Interviewer: What is the target, and where is its binding site?

Designer: It is the large ribosomal subunit protein uL30 from Chloroflexota. The site spans helices, neighboring strands and part of the C-terminal tail. All structures and outcomes here are computed rather than measured, so real binding may differ.

Interviewer: The target sequence is: MPGSLRVTQTKSTISQIARNRATVRALGLHRIGHTVEVPDNPATRGMVRQVRFLVSVEEVPETNGRTAPKETGRSAPEEKA

The starting binder, a nanobody numbered sequentially along its chain, is: QVQLVETGGGLVQPGGSLRLSCTASGFSLSDYLMNWVRQAPGKGLEWLSGIPGSEDITYYADSVKGRFTISRDNAKNTLYLQMNSLQPDDTAVYFCAKMVPRSISDPISRNSLIWGQGTQVTVSS

Backbone model:
Amino acid sequence: MPGSLRVTQTKSTISQIARNRATVRALGLHRIGHTVEVPDNPATRGMVRQVRFLVSVEEVPETNGRTAPKETGRSAPEEKA
Amino acid sequence: QVQLVETGGGLVQPGGSLRLSCTASGFSLSDYLMNWVRQAPGKGLEWLSGIPGSEDITYYADSVKGRFTISRDNAKNTLYLQMNSLQPDDTAVYFCAKMVPRSISDPISRNSLIWGQGTQVTVSS
């Protein structure tokens, strides 16, 4: 499983332009202190870079500890190891 | 409910082109980071391209940059992948994927990606 980015909102989106507020929302961040985990790819890195002064970012290896649900839903492709 | 349906796969000769489509229902493509990923025989999932919902900026993996183009048509709620200069190594099942950020602060949140059923692309002489 590829790595992920753990993103925490550290500042308010008040006073941000609509584009930046939309990007924070698309990352799943709804308030200061929220932390989300997103796949690590060039698109998610670009989104985080766009709003880098509003968030803190941690790079996370594939394993996310003892989270009960797996990384994909019911329509996920079959994966060969 | 959320559903993604990929179409447009098929058999093509090396150097050929294909255009894949992904029709979404249950949500608006423009609100999310939409992605194309693929799974070649005997390999894991490979992320190929993404288009953030609120921007027209597009992103590509190095392996496909310059050959593949992601786009969307918001009126049809459809995501596209134009694939040019296809080679045998591009043979795979191709999936459209919606990013669903997993909230660590809210354990009700689910997986990072939601996937369609996939469409087979075979590049063979």
């Amino acid at each position: 499983m590829p790595g992920s980015l753990r993103v925490t909102q550290t500042k308010s989106t008040i006073s941000q332009i609509a584009r930046n507020r939309a990007t924070v929302r698309a990352l799943g961040l709804h308030r200061i202190g929220h932390t989300v985990e997103v796949p690590d790819n060039p698109a998610t890195r670009g989104m985080v870079r766009q709003v880098r002064f509003l968030v803190s970012v941690e790079e996370v290896p594939e394993t996310n500890g003892r989270t009960a649900p797996k990384e994909t839903g019911r329509s996920a492709p079959e994966e060969k190891a | 409910q959320v559903q993604l349906v990929e179409t447009g796969g098929g058999l093509v000769q090396p150097g050929g082109s294909l255009r894949l489509s992904c029709t979404a229902s249950g949500f608006s493509l423009s609100d999310y980071l939409m992605n194309w990923v693929r799974q070649a025989p005997g390999k894991g999932l490979e992320w190929l391209s993404g288009i953030p919902g609120s921007e027209d900026i597009t992103y590509y993996a190095d392996s496909v940059k310059g050959r593949f183009t992601i786009s969307r048509d918001n009126a049809k709620n459809t995501l596209y992948l134009q694939m040019n200069s296809l080679q045998p190594d591009d043979t795979a099942v191709y999936f459209c994927a919606k990013m669903v950020p997993r909230s660590i602060s809210d354990p009700i949140s689910r997986n990072s990606l939601i996937w369609g059923q996939g469409t087979q692309v075979t590049v063979s002489s």

The first round changes binder Arg102 to Asn and Ser112 to Trp, both in the CDR3 loop. Does predicted binding improve?

Designer: Arg102 makes a salt bridge and a backbone hydrogen bond with target Glu37, while Ser112 has no steady contact. Predicted binding is on a par, so the start remains the working design. Trp112 lies against target Val38 and Pro39, but the salt bridge and binder Ser105's hydrogen bond disappear. Gains and losses may cancel.

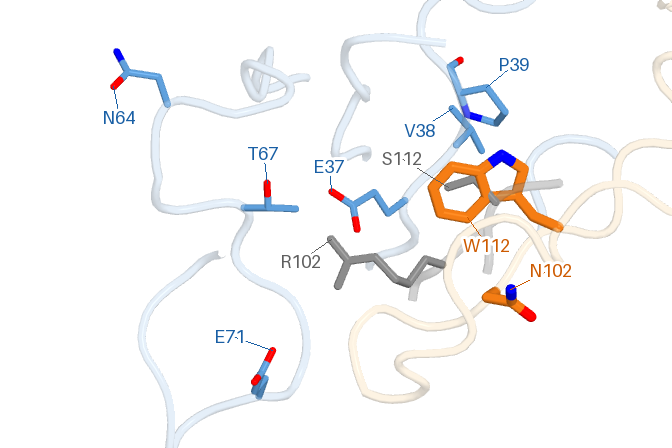
Arg102 to Asn and Ser112 to Trp near target Glu37, Val38 and Pro39, with old side chains gray, new ones orange and target residues blue. Only one of the repeated predictions is pictured each time, with dashes for its possible hydrogen bonds; a bond that most other predictions lack is treated as absent in the text.

Interviewer: Is the Ser105 to Ile variant expected to bind more tightly?

Designer: Ser105 hydrogen-bonds to the backbone of target Thr35. Modelled binding is essentially unchanged, and serine stays. The pose shifts and Ile105 finds no lasting partner, suggesting that bond is dispensable.

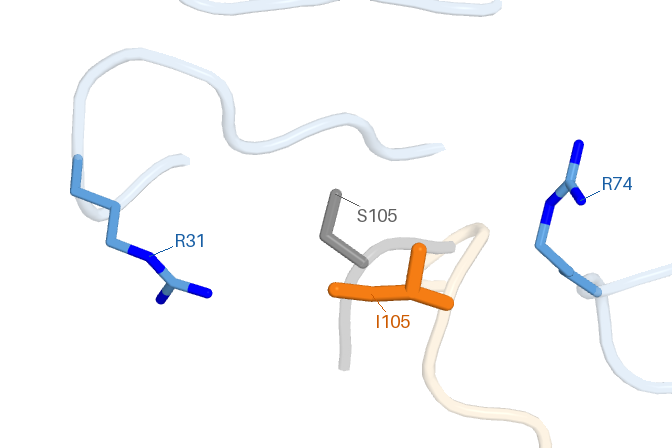
Ser105 to Ile near target Arg31 and Arg74, with the old binder laid onto the new pose.

Interviewer: With Asn111 to Trp and Ile114 to Phe, is it predicted to bind less well?

Designer: Neither original residue touches the target consistently. The variant is predicted to bind better and becomes the working design. In a shifted pose, Trp111 covers target Glu37, Val38, Pro39 and Pro69, and Phe114 meets target Gly73. The rings probably bury more surface, though neither can take sole credit.

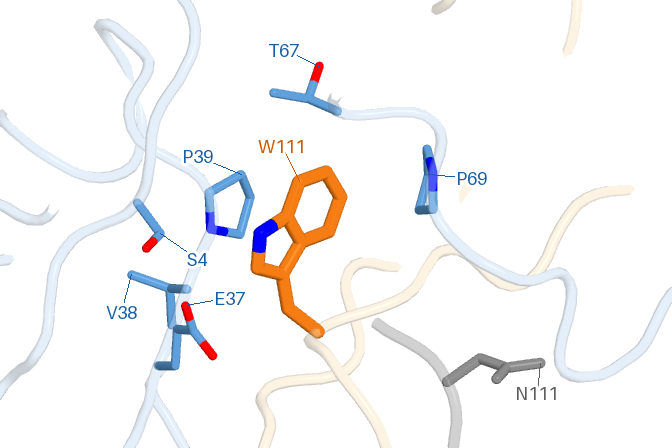
Asn111 to Trp near target Glu37, Val38, Pro39 and Pro69, with the old binder laid onto the new pose.

Interviewer: What do Pro52 to Val and Phe114 to Ile do?

Designer: Pro52, in CDR2, rests on target Met47, and Phe114 on target Gly73. Computed binding holds steady, and neither substitution is kept. Val52 preserves the methionine contact, while Ile114 loses the glycine, apparently at little net cost.

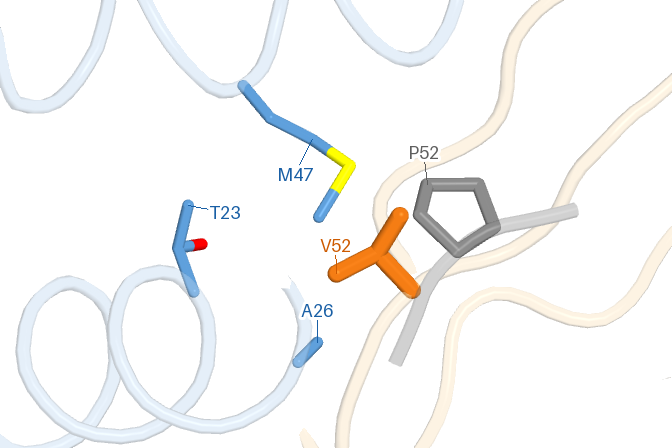
Pro52 to Val beside target Thr23, Ala26 and Met47.

Interviewer: Would Tyr59 to Ile with Met99 to Trp tighten or loosen the modelled grip?

Designer: Tyr59 sits against target Pro42, Ala43 and Gly46, and Met99 against target Val38 and Pro39. The pair is expected to loosen it greatly and is dropped. The binder can no longer be placed reliably. Losing a flat ring against the helix, or crowding position 99, could be responsible.

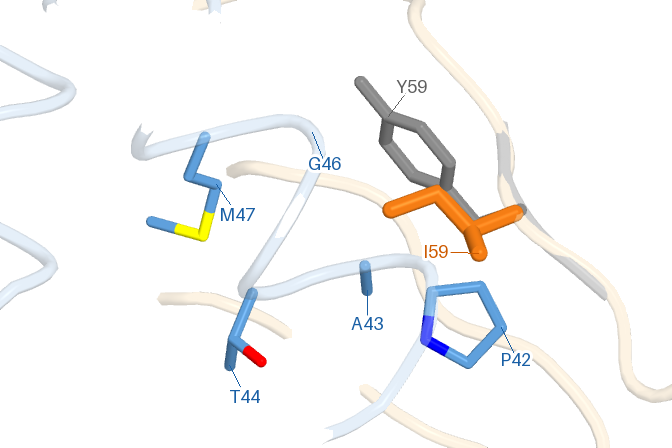
Tyr59 to Ile near target Pro42, Ala43 and Gly46, with the variant laid onto the earlier pose.

Interviewer: Is Leu113 to Glu with Phe114 to Ile likely to be harmful?

Designer: Leu113 only grazes the target's tail from Pro69 to Thr72, next to Phe114's contact with Gly73. The prediction is that they are harmful, so both are set aside. The pose shifts, both new residues merely brush the tail, and binder Trp115 leaves target Glu71. A negative charge near that glutamate may be unwelcome, though Glu113 is not tested alone.

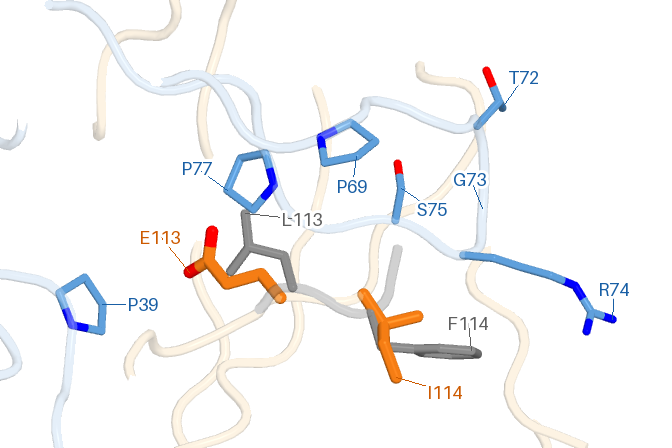
Leu113 to Glu and Phe114 to Ile near target Pro69, Thr72, Gly73 and Ser75.

Interviewer: Do Tyr59 to Phe and Pro101 to Val improve on the working design?

Designer: Tyr59 lies on the helix, and Pro101 nestles against target Leu27, Gly28 and Val38. Predicted binding declines, and the working design stands. Phe59 keeps the helix contacts, but Val101 trades target Val38 for Val36, and binder Arg102 loses both links to target Glu37. Proline's rigidity may hold CDR3 in register, although the missing tyrosine hydroxyl could also matter.

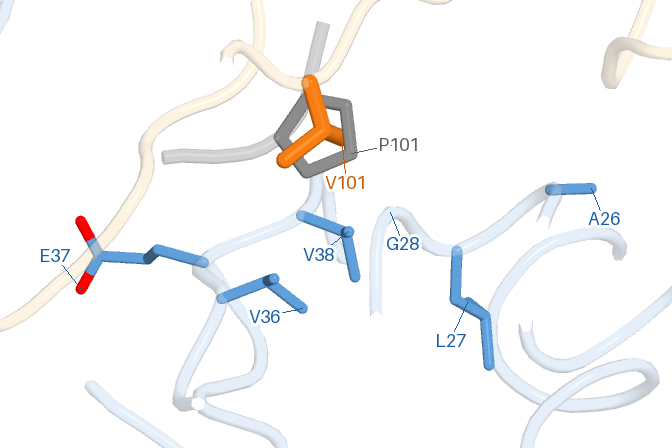
Pro101 to Val among target Leu27, Gly28, Val36 and Val38.

Interviewer: Is computed binding tighter with Arg102 to Leu and Arg110 to Gln?

Designer: Arg102 pairs with target Glu37, close to the like charge of target Arg6. Arg110 skims target Arg66 to Ala68. Modelled binding is weaker, so both arginines stay. Leu102 retains the backbone bond and Gln110 reaches target Lys70, but the salt bridge goes, as does binder Trp115's contact with target Glu71. The first round loses that bridge without a net penalty, so it may be only part of the explanation.

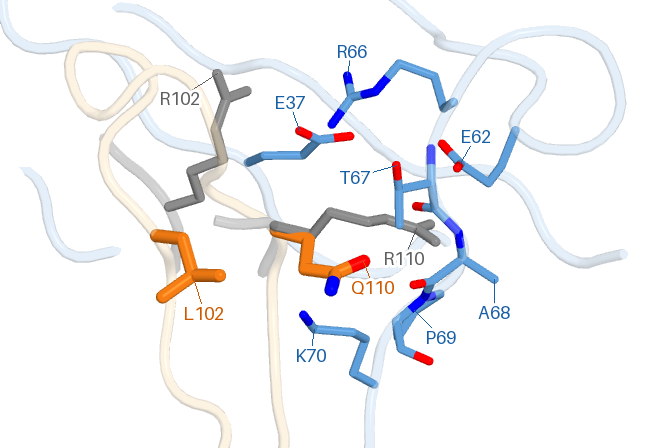
Arg102 to Leu and Arg110 to Gln with target Glu37, Arg66 and Lys70.

Interviewer: Is a variant with Pro101 to Trp and Ile104 to Ser expected to bind less well?

Designer: Pro101 occupies the patch around target Leu27. Ile104 leans on target Arg6 and Thr35, pairing backbones with the latter. The variant is predicted to bind less well, and it is not kept. Trp101 holds the patch and hydrogen-bonds to the backbone of target Glu37, but Ser104 disengages and binder Arg102 loses its links to Glu37. CDR3 seems to settle less favorably along the strand.

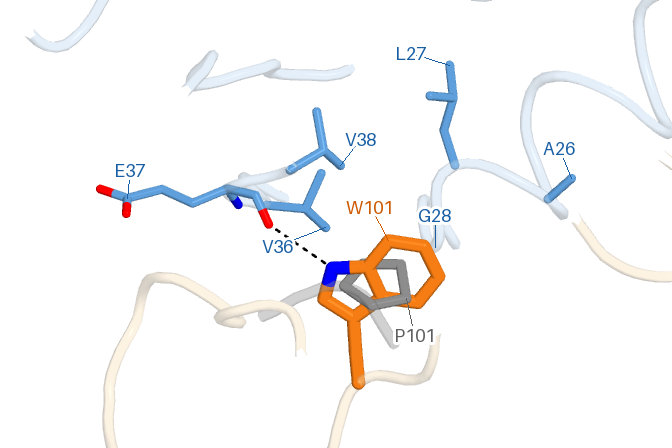
Pro101 to Trp near target Leu27, Gly28, Glu37 and Val38.

Interviewer: What is the effect of Gly50 to His with Ile104 to Leu?

Designer: Gly50 lightly touches target Ala43, while Ile104 holds target Arg6 and Thr35. The pair sharply weakens computed binding and is discarded. No trustworthy pose emerges. Histidine may not fit where glycine does, or leucine's different branching may suit the strand poorly.

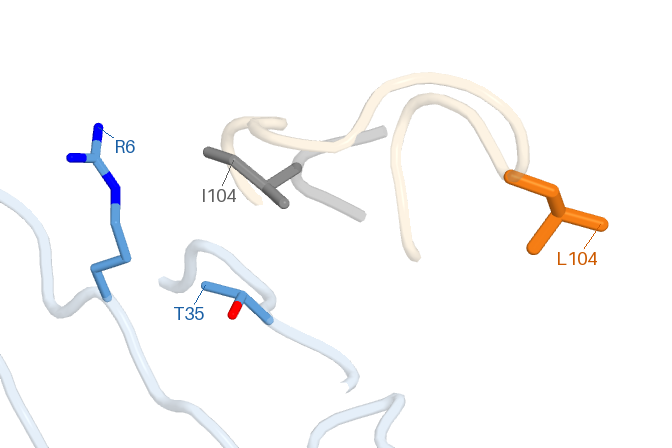
Ile104 to Leu beside target Arg6 and Thr35, with the variant laid onto the earlier pose.

Interviewer: Would Ser103 to Glu tighten or loosen the predicted hold?

Designer: Ser103 has only glancing contact with target Thr35 and Val36. Likely neither, by the prediction, so serine remains. Glu103 adds a hydrogen bond to target His34, but competition from water may leave it worth little.

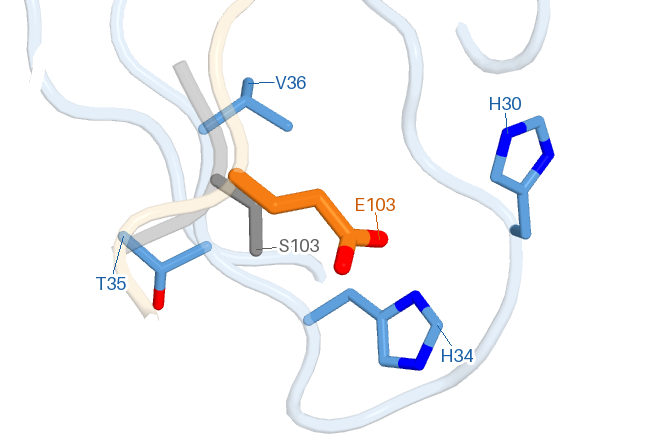
Ser103 to Glu near target His34, Thr35 and Val36.

Interviewer: Are Pro52 to Val and Ser54 to Gly likely to hurt?

Designer: Pro52 contacts target Met47, and Ser54 just reaches target Ala22. The substitutions are predicted to be beneficial, and both enter the working design. Val52 keeps Met47, Gly54 has no stable contact, and target Gly73 passes from binder Phe114 to Trp115. These contacts do not explain the gain. Glycine might let CDR2 relax around the valine.

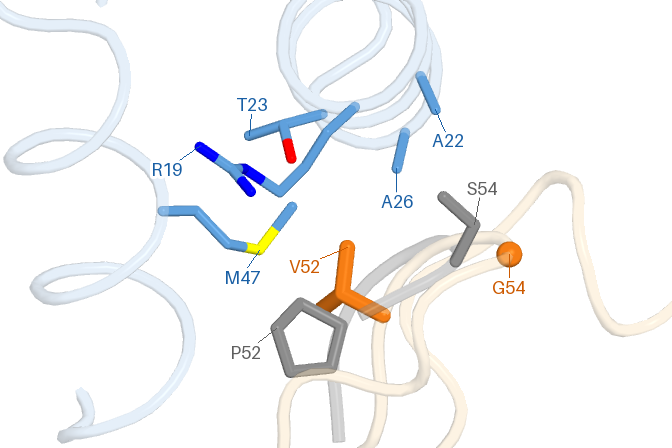
Pro52 to Val and Ser54 to Gly near target Ala22, Thr23 and Met47.

Interviewer: Does modelled binding improve with Arg102 to Leu and Ile104 to Thr?

Designer: Here Arg102 pairs backbones with target Glu37, and Ile104 with target Thr35 while also touching Arg6 and Glu37. Predicted binding declines steeply, so neither is adopted. Both backbone bonds vanish, Leu102 hardly reaches the strand, Thr104 touches only Thr35, and binder Pro101 loses target Val38. The loosened strand pairing is the likely cause.

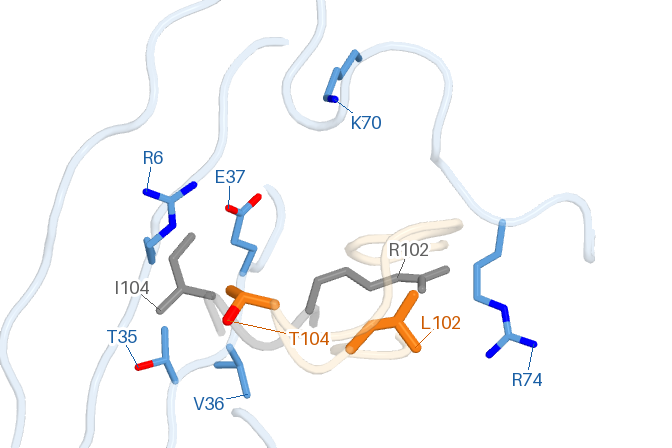
Arg102 to Leu and Ile104 to Thr beside target Arg6, Thr35, Val36 and Glu37.

Interviewer: With Val52 to Thr and Ile108 to Pro, is it expected to bind more tightly?

Designer: Val52 rests on target Met47, and Ile108 has no regular partner. Modelled binding is far weaker, and the pair is dropped. The pose shifts, yet Thr52 still meets Met47 and Pro108 stays off the target, so the contacts explain little. A hydroxyl may suit the nonpolar patch badly, or proline may distort CDR3.

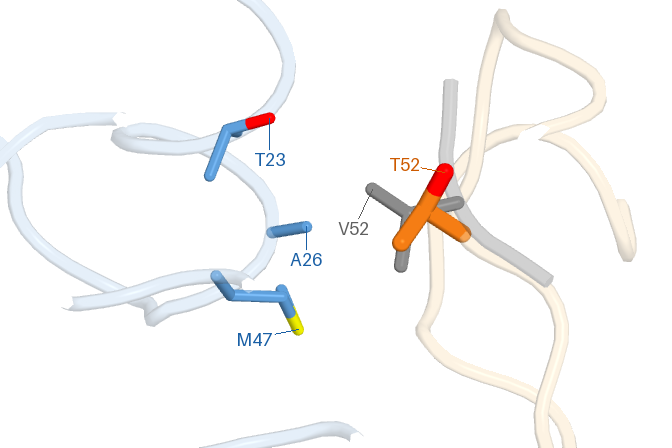
Val52 to Thr beside target Thr23, Ala26 and Met47.

Interviewer: Is it predicted to bind less well with Leu33 to Tyr and Arg102 to Lys?

Designer: Leu33, in CDR1, fits against target Ala43 and Met47, and Arg102 has its backbone bond to target Glu37. The variant is expected to bind far less well, so the working design stands. There is no dependable pose to inspect. Tyrosine may be too bulky against the helix, but a contribution from lysine cannot be excluded.

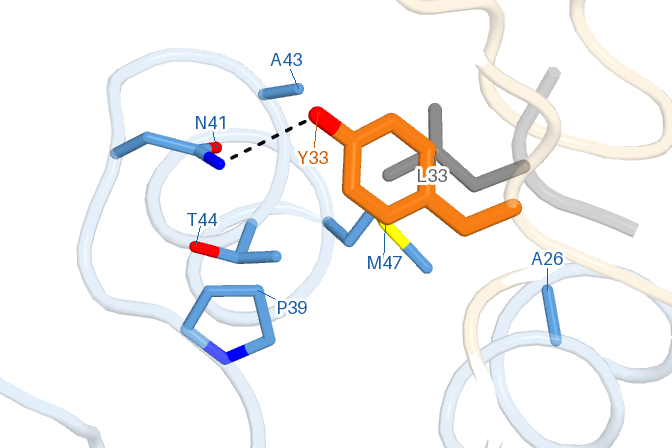
Leu33 to Tyr near target Ala43, Thr44 and Met47.

Interviewer: What does Glu55 to Thr do to computed binding?

Designer: Glu55 lies against target Arg19 and forms a salt bridge with it. The substitution strengthens predicted binding and is carried forward. Thr55 still touches Arg19 without the bridge, binder Tyr59 gains a hydrogen bond to the backbone of target Gly46, and binder Phe114 meets target Ser75. The shorter side chain may let the binder seat better overall.

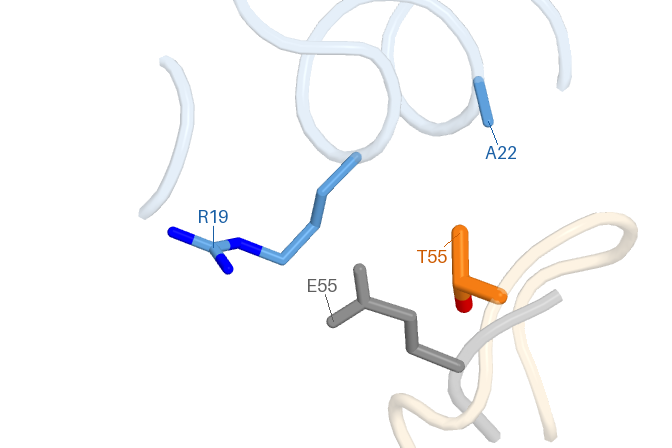
Glu55 to Thr beside target Arg19 and Ala22.

Interviewer: Would Phe114 to Val tighten or loosen the predicted grip?

Designer: Phe114 now rests on target Ser75. Probably neither, as modelled, and phenylalanine stays. The pose shifts and Val114 makes no persistent contact, suggesting this ring contributes little.

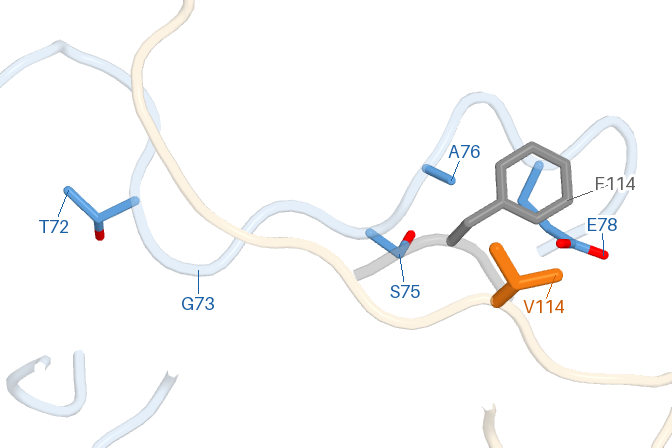
Phe114 to Val near target Thr72, Gly73 and Ser75.

Interviewer: Which design ranks best overall?

Designer: The one carrying Pro52 to Val, Ser54 to Gly, Glu55 to Thr, Asn111 to Trp and Ile114 to Phe. It is predicted to bind far better than the start, with a confidently modelled interface.

Its sequence is: QVQLVETGGGLVQPGGSLRLSCTASGFSLSDYLMNWVRQAPGKGLEWLSGIVGGTDITYYADSVKGRFTISRDNAKNTLYLQMNSLQPDDTAVYFCAKMVPRSISDPISRWSLFWGQGTQVTVSS

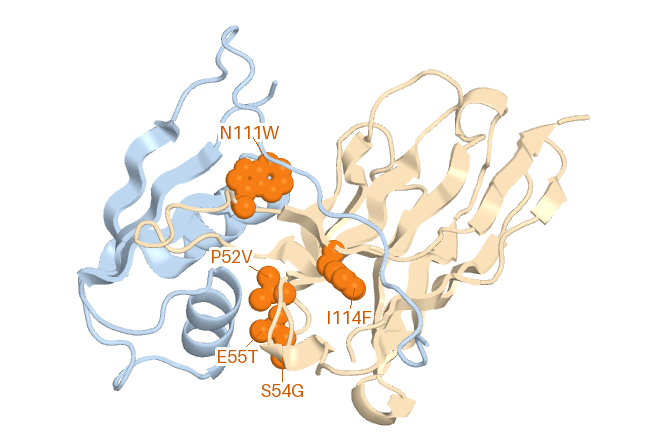
The whole final complex, with the target pale blue, the binder pale orange and side chains that differ from the start as orange spheres.

Interviewer: What does this target want from a binder?

Designer: On the target's helices, the predictions favor modest nonpolar side chains, binder Leu33 and Val52, around target Met47, and binder Tyr59 for its ring and hydrogen bonding near target Gly46. They prefer threonine to glutamate at binder position 55, and the best design has glycine at 50 and 54.

Along the target's stretch from Thr35 to Pro39, they favor a CDR3 that pairs backbones through Arg102 and Ile104, supported by flexible Met99, rigid Pro101 and the broad ring of Trp111. Binder positions 103, 105 and 114 tolerate the single substitutions tried.

They lean against extra bulk at binder positions 33, 50 and 99, polar residues at 52 and 104, replacing Pro101, leucine at 102, proline at 108 and an acid at 113. Those cautions come from paired substitutions, so each is tentative. Overall, the predictions favor close fit and intact backbone pairing over simply adding a side-chain hydrogen bond or salt bridge.